Substitutions in a nanobody against Bacillus subtilis YwpF

The surface of YwpF considered here is made mostly of beta strands, with a few loop residues alongside, and it mixes hydrophobic side chains with charged and polar ones. YwpF is an uncharacterized protein from Bacillus subtilis, and the binder is a nanobody of 120 residues. All structures here are computed, and each change in binding reflects how a structure predictor scores that variant's interface, with nothing measured.

The target sequence is: MKTFKLVDLNVERVDKEEQSIEQFPLIDGLIINKEDGENHWLIEALVQKEHLSFFEQLQNSQSEAKVFVTITKKSNRPAQLTAAVKNIVKLEESIQVLLYGQMVTRKQQGTETILESLVKEGYTGTKLIEAFKQKL

The starting nanobody is: EVQLVESGGGVVQPGGSLRLSCAASGFTFSKHFMSWVRQAPGKGPEWVSSIFEDGGNTYYADSVKGRFTISRDNSKNTLYLQMNSLRPEDTALYYCAREAGFLRPGYYKSSQGTLVTVSS

Computed backbone of the complex, before any changes:
Amino acid sequence: MKTFKLVDLNVERVDKEEQSIEQFPLIDGLIINKEDGENHWLIEALVQKEHLSFFEQLQNSQSEAKVFVTITKKSNRPAQLTAAVKNIVKLEESIQVLLYGQMVTRKQQGTETILESLVKEGYTGTKLIEAFKQKL
Amino acid sequence: EVQLVESGGGVVQPGGSLRLSCAASGFTFSKHFMSWVRQAPGKGPEWVSSIFEDGGNTYYADSVKGRFTISRDNSKNTLYLQMNSLRPEDTALYYCAREAGFLRPGYYKSSQGTLVTVSS
């Protein structure tokens, strides 16, 4: 497995009609690639205790959420995962949250699936190119 | 009250094997991921391995991958670490931890551990 510094964490709110993304200031963080061929990753985040209810709500829903992580340097491009809360540990002034899920890659999700879908719907030629560009 | 009791440590020659055990009580063992952590003399705690609740998902530090195997028996409330091809640098106090994160592994120490000494 490979371990990286987690420097920014944003999580989709799933308890509202409108989707929104909440940023969680990190006291500390790690992200771990399982290297299992299934693109599984483990996120460990140390955050202020005031965020407990958010992560408990997400854990209790047993739903996966979109998670955006910035790895190593804050200037790096965020990566997206679909992940669930596996564990919350209450500490004196903070909480430690463990998330587990799969990293979404542009290659894996993107162009081939989009093109196949558009061709199946009947898009050809210039219309196919324009529809594909809109979905990027 | 959560209780974790390690056993199976001892003195072994390089290349030898040991199997560590961790007996758990005071909580529903099958609902918690478990970890092994070690601390060498004069060094900070080092995360070694973790196993998810169902025993299927396992994680290893690069220093032990391929030599150590974590397992659990939920019916016996017991966590295991099979250590093969032991090296002098594996000499440490080994302890198990409930839900220990990879960050600050020493924070989760709740037991005395079991000593493993690898020397000729």

Residues are numbered sequentially along each chain, without an antibody numbering scheme. Each mutant is made from the baseline, meaning the best design so far, and is compared with it. The starting nanobody cannot be placed reliably on YwpF, so its contacts are unknown.

The first mutant changes Asn57 to Asp in CDR2, the nanobody's second binding loop, where the old residue has no known partner. Predicted affinity falls, and the placement stays uncertain. Aspartate has nearly the shape of asparagine, so the cost may come from the added negative charge or the loss of the amide's hydrogen bond donor.

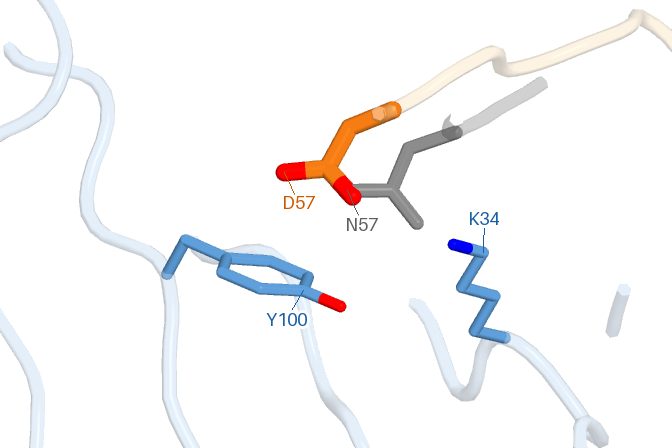
Asn57 to Asp is shown with the old side chain in gray, the new one in orange, and target residues Lys34 and Tyr100 in blue. In every panel, a dashed line is a polar contact in that particular model; the text goes by what most predictions agree on, which may be fewer bonds.

The next mutant pairs Asn57 to Trp with Leu103 to Arg in CDR3, the third binding loop. It is inferior by the score and gives no dependable contacts. One substitution adds a bulky ring and the other puts a charge in place of a hydrophobic group, and either could be responsible.

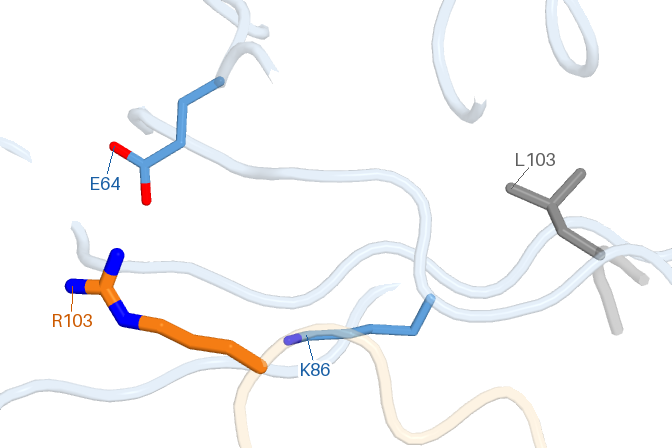
Leu103 to Arg appears with target Glu64 and Lys86, with the old binder laid onto the new pose.

Pro105 to Gly replaces the most constrained residue in CDR3 with the most flexible kind. Predicted affinity falls. There is no reliable interface to inspect, but the proline may help hold the loop in a useful shape.

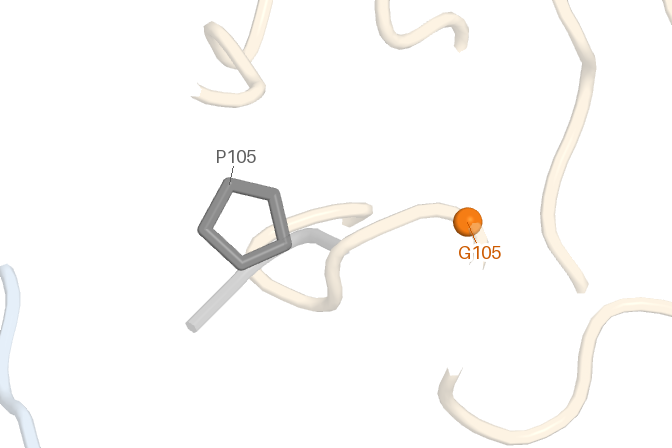
Pro105 to Gly is shown with the earlier binder superimposed on the new pose.

Leu103 to Val shortens a CDR3 side chain while keeping it hydrophobic. The mutant is about level with the baseline by the score and is not kept. The position seems to tolerate a smaller aliphatic group, though a tie between two uncertain complexes is weak evidence.

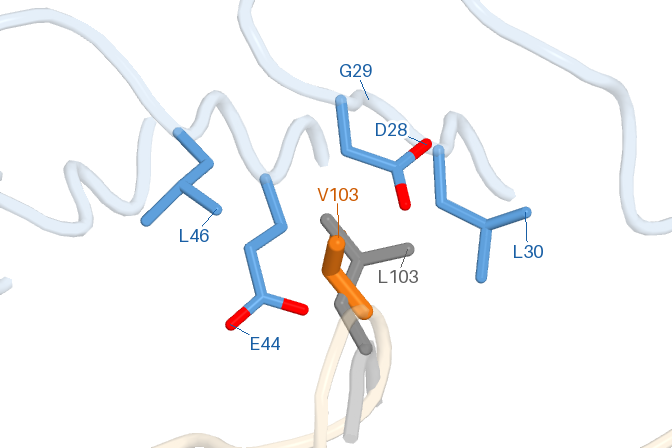
Leu103 to Val is drawn with target Asp28, Gly29, Leu30, Glu44 and Leu46.

Asp54 to Asn, which removes a negative charge from CDR2, is combined with Pro105 to Gly. By the score, the pair is inferior, and its position on the target is unresolved. The glycine substitution is unfavorable alone, so this says little about Asn54 except that it does not rescue the loss.

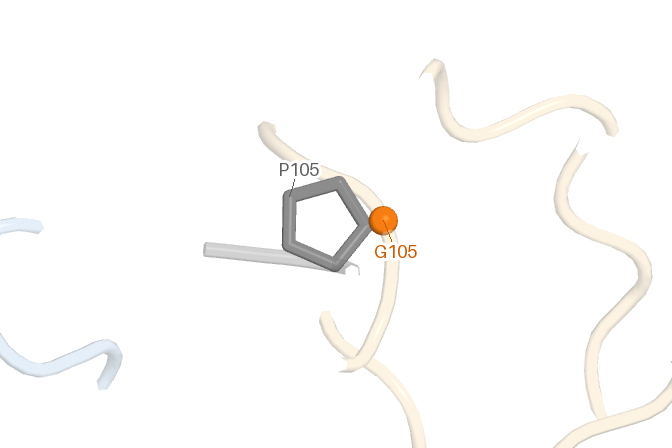
Pro105 to Gly is shown in the double mutant, with the old binder overlaid on the new pose.

Phe33 to Asn in CDR1, the first binding loop, comes together with Phe102 to His in CDR3. Predicted affinity falls, with no trustworthy contacts to examine. Both substitutions trade a hydrophobic ring for a more polar group, which may leave less nonpolar surface to bury, but their effects cannot be separated.

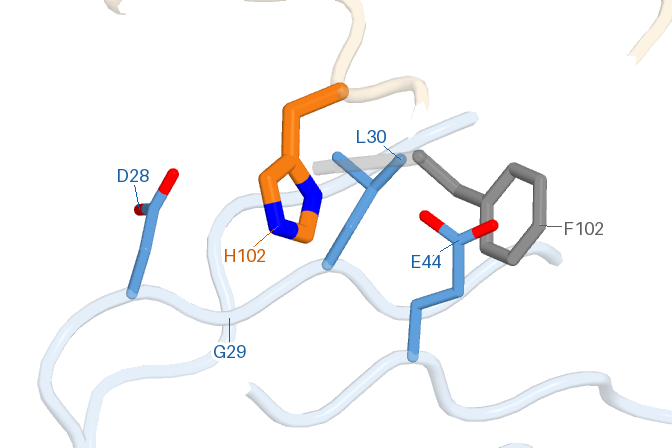
Phe102 to His appears with target Asp28, Gly29, Leu30 and Glu44, with the old binder laid onto the new pose.

Phe102 to Tyr keeps the ring and adds a hydroxyl at its tip. This mutant is inferior by the score. Its placement is unsettled, so it is only a guess that the extra length or polarity is unwelcome.

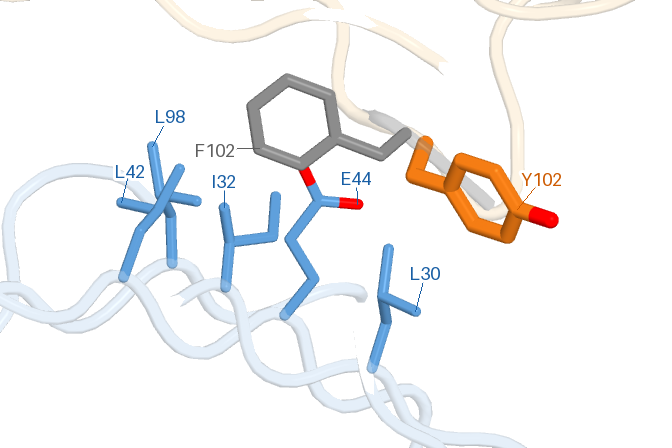
Phe102 to Tyr is drawn with target Leu30, Ile32, Leu42, Glu44 and Leu98.

Arg104 to Ser exchanges a long, positively charged CDR3 side chain for a short neutral one. Predicted affinity falls. Arginine can both pair with an acid and pack along its stem, and serine may lose either role, although no partner can be assigned in this comparison.

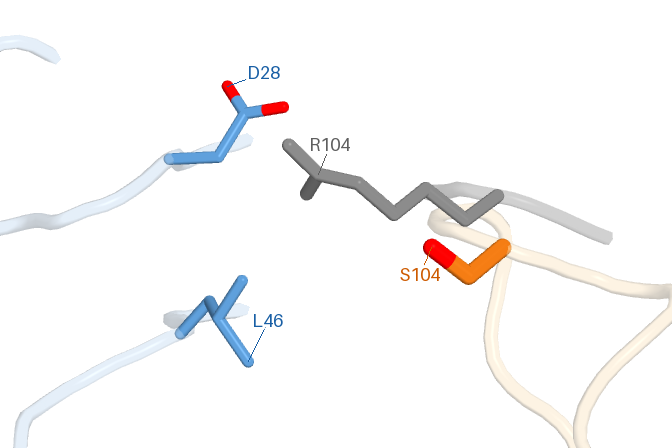
Arg104 to Ser is shown with target Asp28 and Leu46.

Phe102 to Leu keeps the position hydrophobic but replaces the ring with a branched aliphatic group. The result is inferior by the score, and the complex remains poorly defined. Hydrophobic character alone is apparently not enough here.

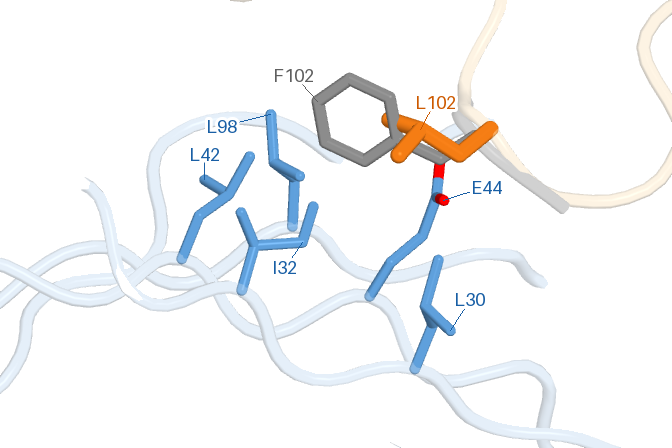
Phe102 to Leu appears with target Leu30, Ile32, Leu42, Glu44 and Leu98.

Thr58 to Glu puts a longer, acidic side chain at the end of CDR2. Predicted affinity falls, and no contacts are available to explain why. Threonine suits extended backbone, so the cost could lie in the nanobody's own local structure.

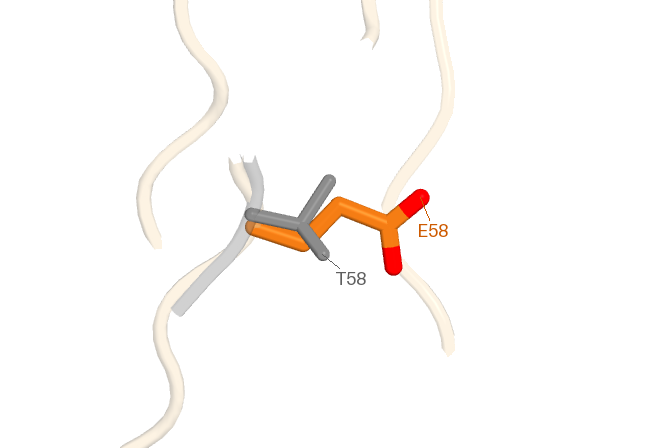
Thr58 to Glu is shown with no target residue near enough to draw.

Asn57 to Ser keeps a neutral polar group in CDR2 but shortens its reach. Predicted affinity is essentially unchanged, and the baseline stays. With neither design reliably docked, the tie does not establish that the two residues would be equivalent within an interface.

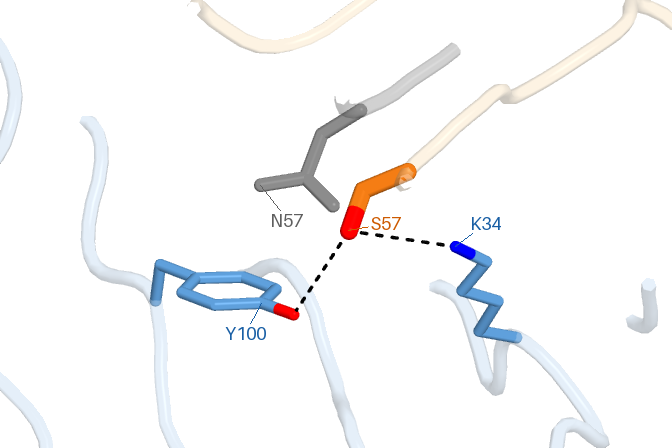
Asn57 to Ser is drawn with target Lys34 and Tyr100.

Phe52 to Val puts a small branched side chain in place of a CDR2 ring. The mutant is inferior by the score. Lost packing surface is a plausible cause, though the uncertain placement cannot confirm it.

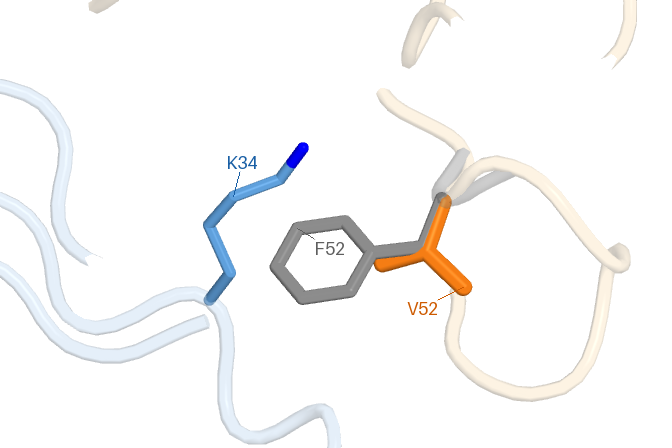
Phe52 to Val appears with target Lys34, with the earlier binder superimposed on the new pose.

Phe33 to Val and Phe52 to Tyr together remove the CDR1 ring and add a hydroxyl to the CDR2 ring. Predicted affinity falls, again without a dependable complex. Both mutants that replace Phe33 fare poorly, but each has a second substitution that could account for this.

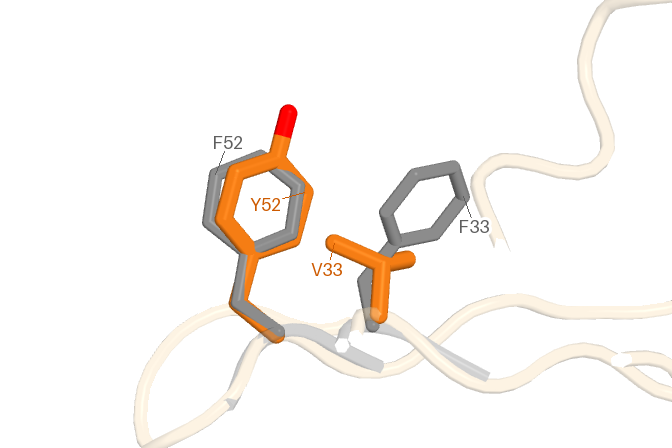
Phe52 to Tyr and Phe33 to Val are shown with the old binder overlaid on the new pose.

Phe102 to Met replaces the CDR3 ring, whose partners are unknown, with an unbranched, flexible hydrophobic chain. Predicted affinity rises, and this mutant becomes the baseline. The nanobody now has a well-defined position, in which Met102 rests against target Leu30, Ile32 and Glu44 and makes a backbone hydrogen bond to Glu44.

Methionine may bend to fit this patch in a way that the rigid rings of phenylalanine and tyrosine, or the shorter, branched leucine, cannot. A good fit could in turn bring the loop backbone close enough to bond. Side chains of the same broad class can behave very differently, so it is worth testing several shapes.

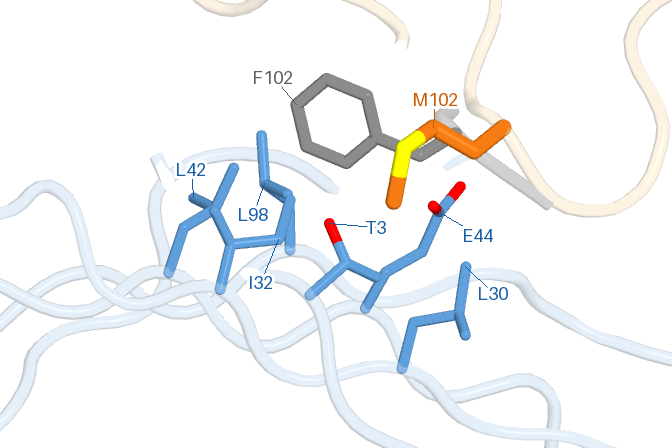
Phe102 to Met is drawn with target Thr3, Leu30, Ile32, Leu42, Glu44 and Leu98.

On the Met102 baseline, Gly56 to Asp adds an acidic side chain at a CDR2 position that only grazes target Lys34. The mutant is superior by the score, so Asp56 is carried forward. The aspartate also makes only marginal contact with Lys34, while elsewhere binder Tyr108 comes to lie against target Gln96. A loose attraction to the lysine or a shift in the CDR2 turn might contribute, but no salt bridge appears and the local contacts do not explain the gain.

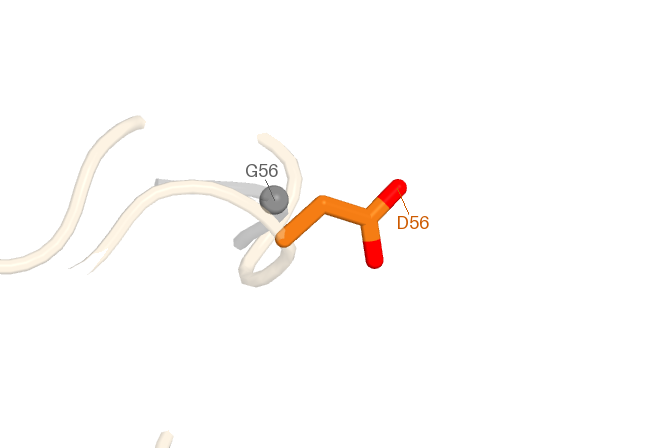
Gly56 to Asp is shown with no target residue close enough to draw.

Gly106 to Ala and Tyr108 to Lys are then made together in CDR3. Gly106 has no consistent contact with the target, whereas Tyr108 lies against target Val89 and Gln96 and hydrogen bonds to the latter. Predicted affinity rises sharply, and both substitutions join the baseline.

Neither Ala106 nor Lys108 keeps up a contact with YwpF. Instead, binder Phe33 gains packing against target Lys86, and binder Arg104 takes over from binder Tyr107 against target Leu91. Alanine may restrict the loop, or removing the tyrosine may let the nanobody settle differently, but neither substitution is tested alone. A design can evidently give up a residue's contacts and still improve, so the whole interface needs to be read after each change.

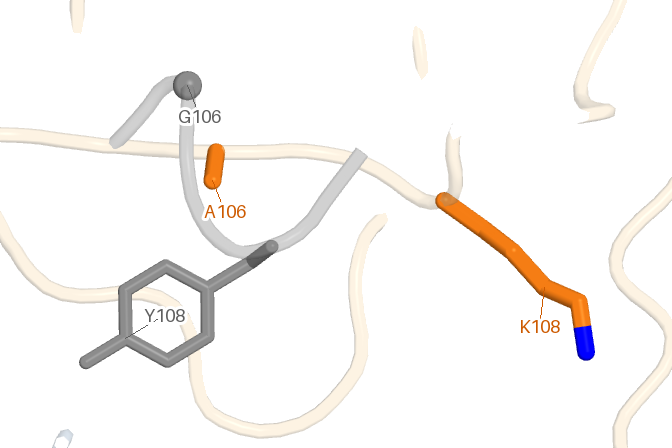
Tyr108 to Lys and Gly106 to Ala are shown with the old binder laid onto the new pose.

Asn57 to Ser is now tested on this baseline, where the asparagine hydrogen bonds to target Lys34 and Tyr100. The mutant is inferior by the score and is set aside. Ser57 keeps the bond to Lys34 but loses the one to Tyr100, and binder Thr58 loses its backbone hydrogen bond to Lys34. New packing of binder Tyr60 against target Met1, and of binder Leu103 against target Ala45, does not make up the difference. Serine is probably too short to bridge both partners. The same substitution may have been neutral earlier because there was no settled interface to disrupt.

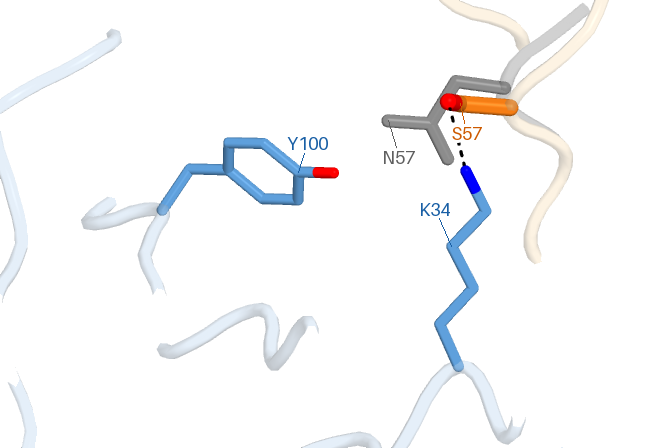
Asn57 to Ser appears with target Lys34 and Tyr100.

Another mutant combines Lys31 to Ser in CDR1 with Asn57 to Ser. Lys31 has no persistent target contact, while Asn57 bridges target Lys34 and Tyr100. Predicted affinity falls steeply. Ser31 also lacks a stable partner, and Ser57 again bonds only to Lys34. Binder Thr58 loses its backbone bond to that lysine, binder Tyr59 stops packing against it, and binder Asp62 loses its hydrogen bond to target Thr3, although binder Glu99 gains packing against target Asn87.

The drop is larger than with Ser57 alone, which suggests that Lys31 matters in this setting. It might act through loop shape or longer-range electrostatics, since it has no direct contact that would account for the effect.

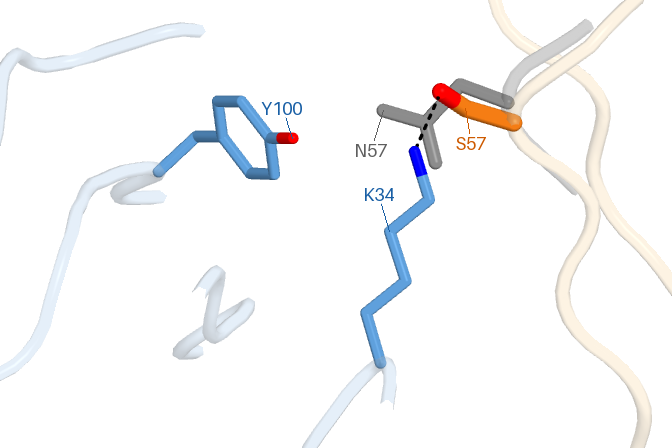
Asn57 to Ser in the double mutant is drawn with target Lys34 and Tyr100.

The best design overall carries Gly56 to Asp, Phe102 to Met, Gly106 to Ala and Tyr108 to Lys. It is far superior to the starting nanobody by the score, and its interface is predicted with confidence.

Its sequence is: EVQLVESGGGVVQPGGSLRLSCAASGFTFSKHFMSWVRQAPGKGPEWVSSIFEDGDNTYYADSVKGRFTISRDNSKNTLYLQMNSLRPEDTALYYCAREAGMLRPAYKKSSQGTLVTVSS

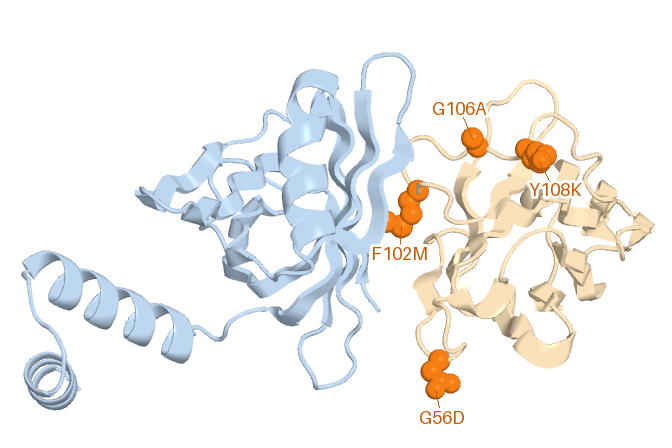
The whole final complex is shown with the target in pale blue, the binder in pale orange, and the side chains that differ from the start as orange spheres.

Against YwpF, the predictions favor a CDR3 that combines hydrophobic packing with backbone hydrogen bonds to the target's strands. Position 102 does best with flexible methionine, which covers target Leu30, Ile32, Leu42 and Glu44. Beside it, aliphatic Leu103 lies over target Asp28, Gly29, Leu30 and Glu44, and both binder residues make backbone bonds to Glu44. Position 104 suits a long, positive side chain: arginine forms a salt bridge with target Asp28, packs against Leu46, Leu91 and Gln96, and makes a backbone bond to Gln96.

Around this core, the predictions favor keeping the rings of binder Phe33, against target Lys86, Asn87 and Leu98, and of binder Phe52, against target Lys86 and Tyr100. Binder Glu53 supplies the opposite charge for Lys86. Position 57 prefers a neutral amide that reaches both target Lys34 and Tyr100, with binder Thr58 and Tyr59 also holding that lysine. Hydrogen bonds from binder Asp62, Lys65 and Glu99 to target Thr3, Met1 and Asn87, respectively, complete the modelled interface. Asp56 and the pair of Ala106 and Lys108 are favored despite making little or no direct contact.

The predictions argue against tyrosine or leucine at 102, shrinking Phe52 or Arg104, replacing Pro105 with glycine, and placing an acid at 57 or 58. Once the interface is defined, they also disfavor serine at 57, especially together with the loss of Lys31.